# Interface edits in a minibinder designed against spermidine synthase

Target, spermidine synthase: MSREAHSLKIEQIIFQGKSLYQDIMVFQSSTYGKVLVLDGVIQCTERDEFAYQEMITHLPLCSIPNPKKVLVIGGGDGGVLREVSRHASVEQIDICEIDAMVVDVSKQFFPDMAVGYEDPRVTLHIGDENYSSF

Starting binder: LVVIPAPDVSALVIVMDEDGEYARKLLEIARQFLQSMREGNSPAARRRRAELQEEAMKIQREYLREQ

Here is the predicted structure of the unmutated complex.
Amino acid sequence: MSREAHSLKIEQIIFQGKSLYQDIMVFQSSTYGKVLVLDGVIQCTERDEFAYQEMITHLPLCSIPNPKKVLVIGGGDGGVLREVSRHASVEQIDICEIDAMVVDVSKQFFPDMAVGYEDPRVTLHIGDENYSSF
Amino acid sequence: LVVIPAPDVSALVIVMDEDGEYARKLLEIARQFLQSMREGNSPAARRRRAELQEEAMKIQREYLREQ
């Protein structure tokens, strides 16, 4: 069985900016919805982000019975937070993201991922905070 | 115009329920992952983050196996 290769065609650039850390672009694709690009590298699309976010969340959380405290590094688009939030045993979710613009852009253009920030267990840490205090 | 054969690593997810050898190893990987993010999105930086995610998954699988 062969699989068709995924390709993305840019219909419209919706956002373009430069943070302290990277270039950030959001574009409308023909078949994958909105696409987030950091320094020219595609990070996620509306159509297929769900599968990746589930995988990278499910594997570590299933490694421990009734996980209680979760740390996320990166994942500023909020998709991992959305998936961690589905685990009822979790009591505390800390996310550390260096680039506040990624968070802001995701809240504006990717609400199905950024909904993860709405969970009251989530604390967002922006920038170069000391991780030893977790 | 762009083909995505595999997703780029955007996040590291760690369960912090234990205060011990596994937690210490995972926190060190987390520090390195964050430092890699500060260094940008070069091919080398992206490879480094993929390696760190794989290493964290290995440690978590070892922990599960010992349960």

All structures and outcomes described here were predicted by computation rather than measured.

## 1. L34->F and R38->K

When L34->F and R38->K were modeled in the binder's first helix, the stability of the complex was essentially unaffected. F34 kept the leucine's contacts with target I73, I98 and Y131 and extended to C96, E97, G127 and D128. K38, still positively charged, preserved the salt bridge to target D128. The broader aromatic contact brought no evident gain, and the starting design remained the incumbent.

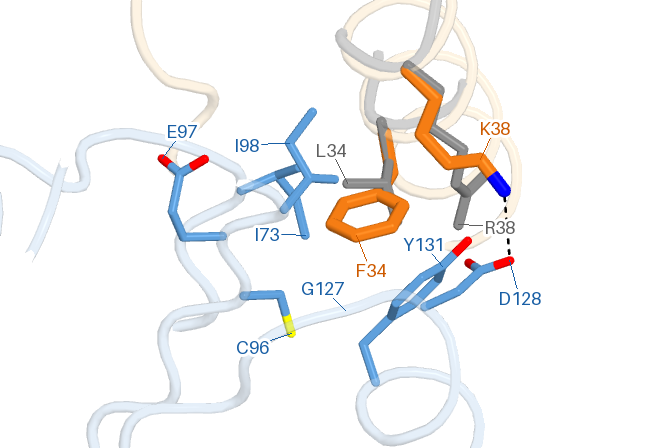
L34->F and R38->K near target I73, I98, D128 and Y131, with old side chains gray, new ones orange and target residues blue. These views use one predicted model apiece and draw its polar contacts as dashes; the text follows the consensus of the predictions, so the two can differ.

## 2. D17->Y and L64->N

D17->Y and L64->N yielded a candidate predicted to grip the target about as firmly as the incumbent. Binder loop residue D17 had hydrogen-bonded to the backbone of target K68 and K69, whereas tyrosine bonded to that of P65 and rested against I64. In the binder's second helix, N64 stayed against target S63 and added a hydrogen bond to its backbone. Gains may have offset losses, and neither edit was kept.

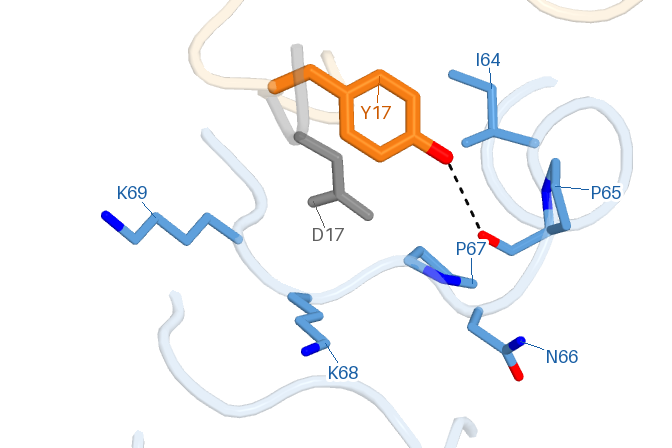
D17->Y beside the target loop from I64 to K69.

## 3. L34->E and Q53->F

Predicted binding improved after L34->E and Q53->F. Binder E34 gave up target I73 but still lay against I98 and Y131, and it formed a hydrogen bond to Y131 that a leucine side chain cannot make. In the second helix, F53 exchanged the glutamine's hydrogen bond to target Y52 for nonpolar contact with I56, while the backbone of binder V9 gained a bond to Y52. Either edit could have been responsible, and both were carried into the new incumbent.

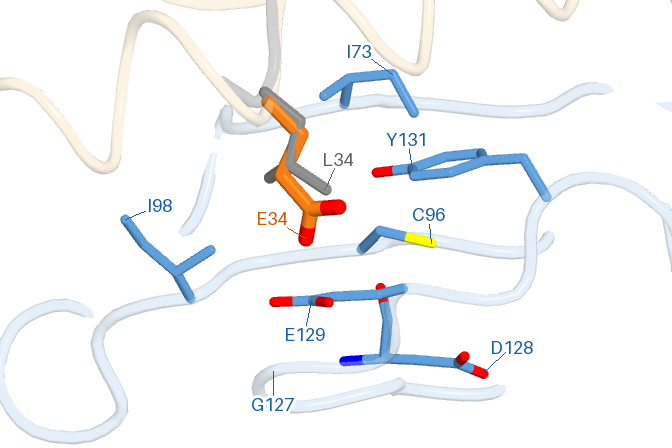
L34->E among target I73, I98, D128 and Y131.

## 4. V13->F and A30->G

V13->F and A30->G left the predicted hold on the target far looser than the incumbent's. On the binder's strand, V13 had touched target P60, while phenylalanine also reached I56, T57, L61, V70 and V72. In the first helix, G30 lost target Y131 and only grazed I73, from which binder L12 and F33 also withdrew. The bulky ring may have displaced the strand, or glycine may have loosened the helix. The candidate was discarded.

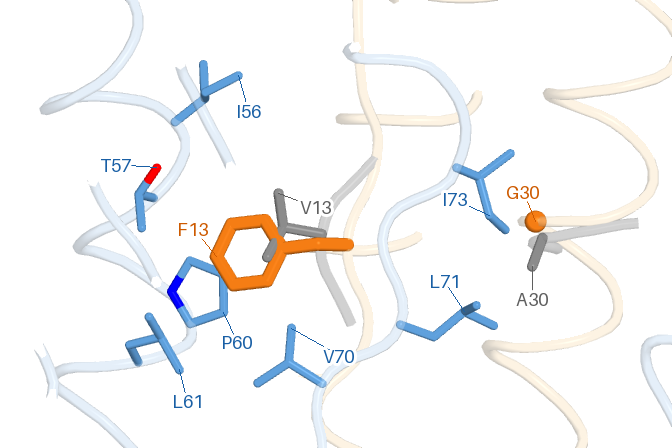
V13->F and A30->G with target I56, P60, L61, V70 and I73.

## 5. I4->M and A30->V

Against the incumbent, I4->M with A30->V gave weaker predicted binding. Binder loop residue I4 had shared a backbone hydrogen bond with target H6 and touched L8 and I42, but methionine found no lasting partner. V30 retained target I73 and Y131 and added L71, yet binder V2 and V9 lost backbone hydrogen bonds and R31 left target Y131. The branched valine may have shifted the helix, although its effect was not isolated. Neither edit was retained.

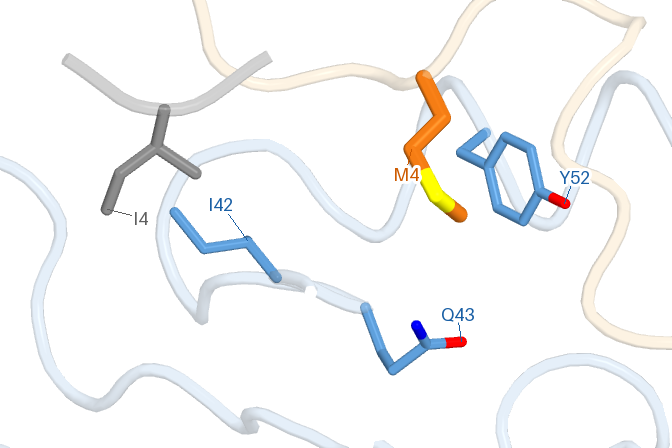
I4->M near target I42, Q43 and Y52, with the old binder overlaid on the new pose.

## 6. V2->L and A30->K

Carrying V2->L and A30->K, the binder was impaired in predicted binding relative to the incumbent. Near the binder's N-terminus, L2 lost the valine's backbone bond to target L8 and its contact with I10. K30 reached target L71, I73 and F134 but not Y131, and binder E34 lost its hydrogen bond to that tyrosine. A long, charged side chain plausibly suited this nonpolar patch poorly, and the incumbent stood.

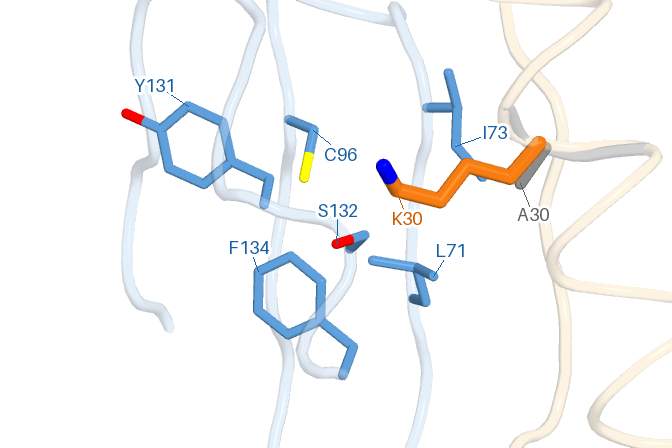
A30->K facing target L71, I73, Y131 and F134.

## 7. I4->E and L64->G

When I4->E and L64->G were modeled, the complex was stabilized. E4 made no persistent contact in place of the isoleucine's with target H6, L8 and I42. G64 only skimmed target S63 to P65, where leucine had rested, and binder Q67 now settled against P65. Glycine may have let the binder's C-terminus adjust, but the contacts, mostly losses, did not readily explain the gain. This candidate became the incumbent.

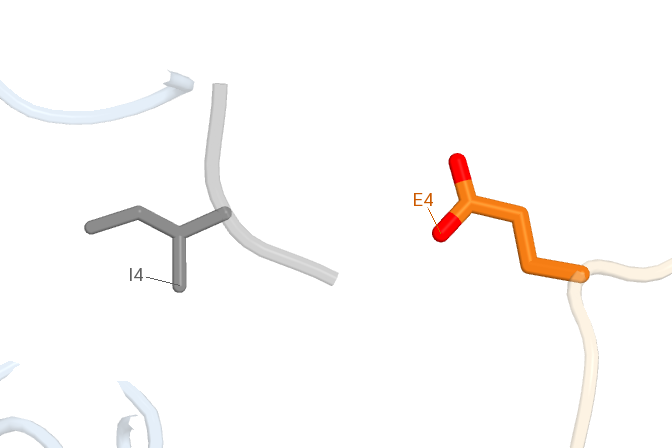
I4->E, with the old binder overlaid on the new pose and no target residue near enough to draw.

## 8. L27->M and A30->D

L27->M and A30->D produced a binder expected to grip less firmly than the incumbent. In the first helix, L27 had leaned on target F134, whereas methionine merely brushed L71 and Y131. D30 kept target I73, but both it and binder R31 lost Y131. Placing a carboxylate against isoleucine was probably costly, though the loss at F134 could also have contributed. Both edits were dropped.

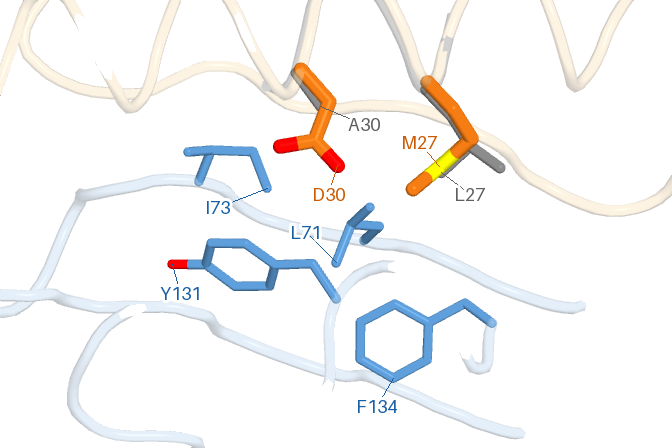
L27->M and A30->D beside target L71, I73, Y131 and F134.

## 9. V9->P and N41->Q

Computed binding was about unchanged after the loop edits V9->P and N41->Q. Proline, which lacks an amide hydrogen, lost the valine's backbone bond to target Y52. Q41 gave up the asparagine's hydrogen bonds to target Q22 and D39 and lay along L38, D39 and V41. These bonds appeared dispensable or replaceable by wider contact, and the incumbent was retained.

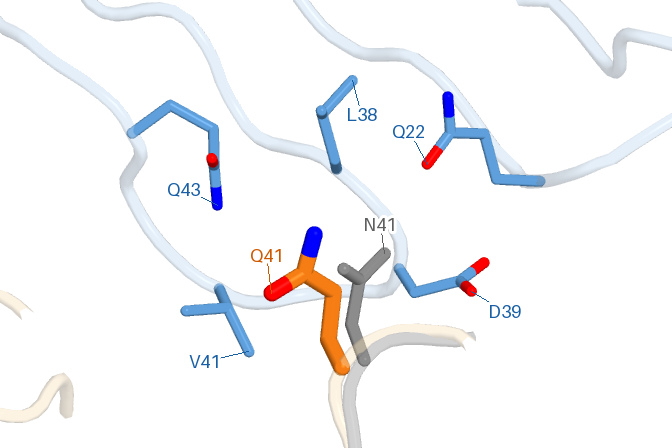
N41->Q near target Q22, L38, D39 and V41.

## 10. F33->L and Q67->S

F33->L and Q67->S loosened the binder's modeled hold relative to the incumbent. In the first helix, L33 still met target I73, but binder L12 no longer did. The shorter S67 scarcely reached target P65, against which glutamine had rested. The aromatic ring may have organized the nonpolar cluster around I73, although the terminal edit could also explain the result. Neither was adopted.

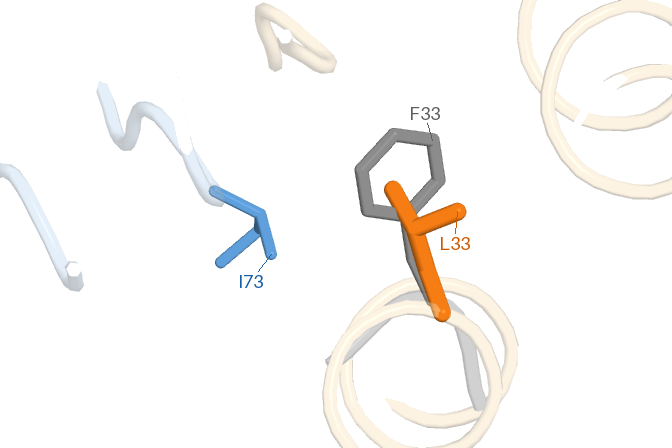
F33->L beside target I73.

## 11. D8->E and R46->N

Compared with the incumbent, D8->E with R46->N was roughly equivalent in predicted binding. Binder loop position 8 bonded to target Y52 through its backbone, an interaction that survived the longer side chain. In the second helix, N46 lost the arginine's contact with target V41, which therefore seemed to contribute little. The incumbent stayed in place.

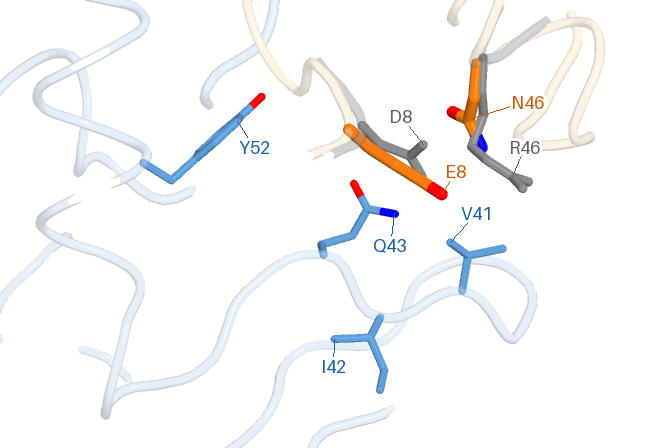
D8->E and R46->N with target V41, I42, Q43 and Y52.

## 12. E34->I and F53->W

Carrying E34->I and F53->W, the binder was essentially unchanged in predicted binding. I34 touched target I73 and D128 instead of I98 and Y131, forfeiting the hydrogen bond, and the larger W53 moved from target I56 to L59. Binder E4 gained a backbone bond to target G40. Such gains may have compensated, so the bond to Y131 did not appear essential. The edits were not carried forward.

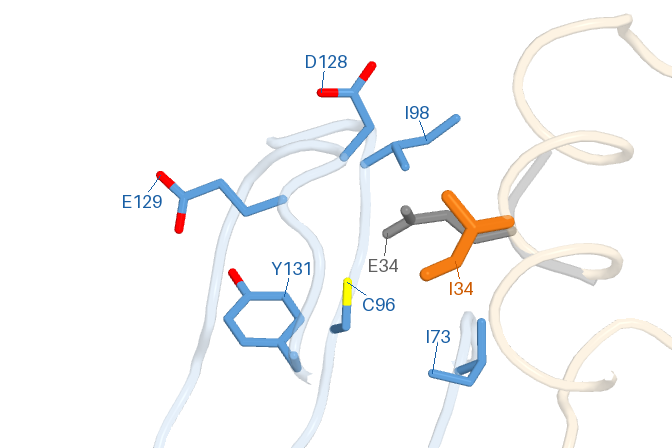
E34->I among target I73, I98, D128 and Y131.

## 13. E34->L and G64->L

When E34->L and G64->L were modeled, restoring both starting leucines, the complex was destabilized. L34 contacted target I73, C96, I98 and Y131 but lacked the hydrogen bond to Y131. L64 returned to target S63 and P65, and binder Q67 lost P65. The result supported keeping at least one of E34 and G64 without distinguishing them, and the incumbent retained both.

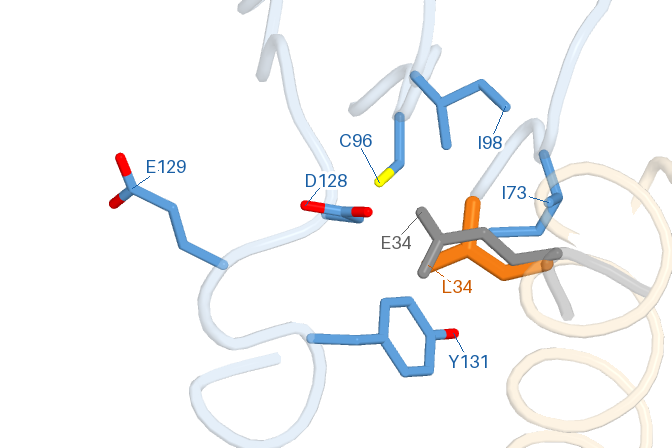
E34->L near target I73, C96, I98 and Y131.

## 14. I14->A and Q60->Y

I14->A and Q60->Y yielded a candidate predicted to grip far less firmly than the incumbent. On the strand, A14 preserved the backbone bond to target L71 but lost the side-chain contact, and binder L12, A30 and R31 lost contacts with target I73 or Y131. In the second helix, Y60 added target P60 and S63 to the glutamine's contact with I64. A cavity beside the strand or crowding by tyrosine could account for the decline. The candidate was rejected.

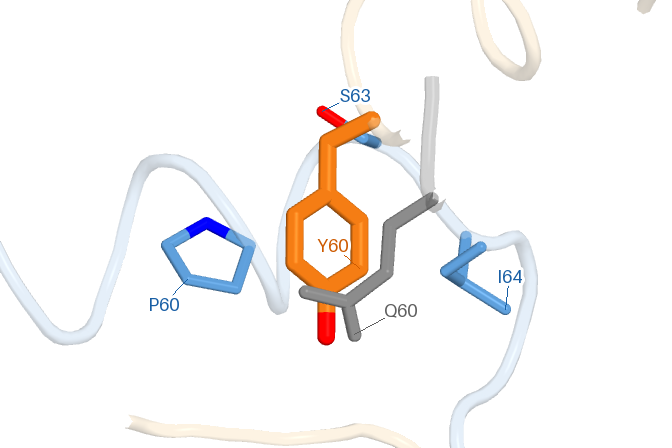
Q60->Y beside target P60, S63 and I64.

## 15. A30->S and F53->S

Predicted binding stayed about level after A30->S and F53->S. S30, close to alanine in size, kept target I73 but lost Y131. S53 made no sustained contact where phenylalanine had met target I56. This suggested that the ring at binder position 53 was dispensable, unless other contacts compensated. The incumbent was kept.

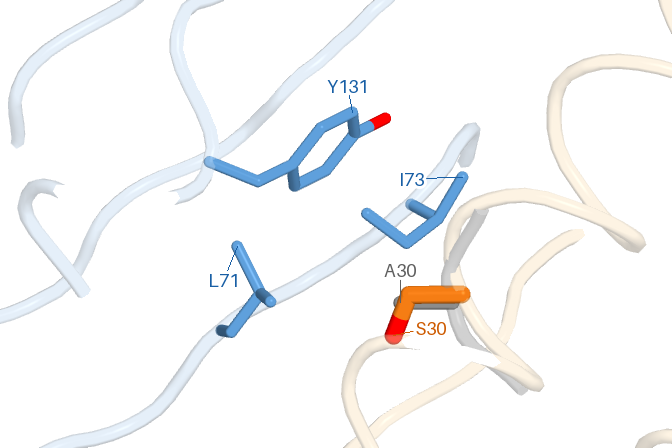
A30->S facing target L71, I73 and Y131.

## 16. S10->V and R38->Y

S10->V and R38->Y left the computed hold much as it was. Binder loop residue V10 maintained the backbone bond to target G75 and added contact with Y52. Y38 kept the arginine's contact with target I98, reached Y21 and hydrogen-bonded to D128. These additions gave no clear benefit, for reasons the contacts did not reveal, and neither edit was adopted.

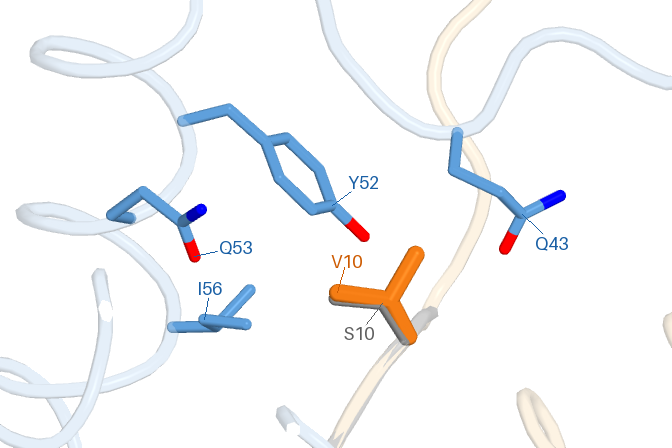
S10->V near target Q43, Y52, Q53 and I56.

## Final design and what the predictions favored

The best design was candidate 7, which carried I4->E, L34->E, Q53->F and L64->G and was predicted to bind better than the start, with a confidently modeled interface.

Final binder: LVVEPAPDVSALVIVMDEDGEYARKLLEIARQFEQSMREGNSPAARRRRAELFEEAMKIQREYGREQ

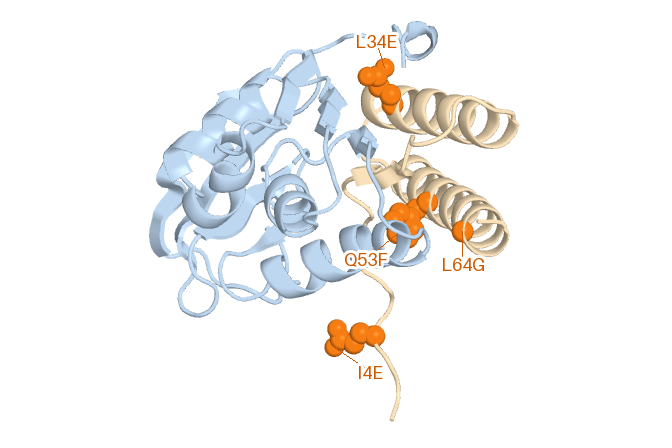
The final complex, with the target pale blue, the binder pale orange and side chains that differ from the start as orange spheres.

The predictions favored a binder whose S10, L12, I14 and M16 paired backbone to backbone with target G75, I73, L71 and K69. Nonpolar side chains flanked this pairing: binder L12, I14, L27 and F33 covered target L71, I73 and F134, while binder V13, V15 and M57 met the target between L59 and P67. Binder position 30 appeared to need a small side chain, alanine or serine. At the edges, the favored combination placed a hydrogen-bonding glutamate at 34, beside target Y131, and glycine at 64. Binder positions 8, 38, 41, 46 and 53 tolerated change.

The predictions argued most strongly against a bulky residue at 13 combined with glycine at 30, and against a shortened residue at 14 combined with tyrosine at 60. Candidates with a branched or charged residue at 30, or leucine at 33, also fared worse. Because all edits came in pairs, these preferences remained inferences, and added contact alone did not reliably improve predicted binding.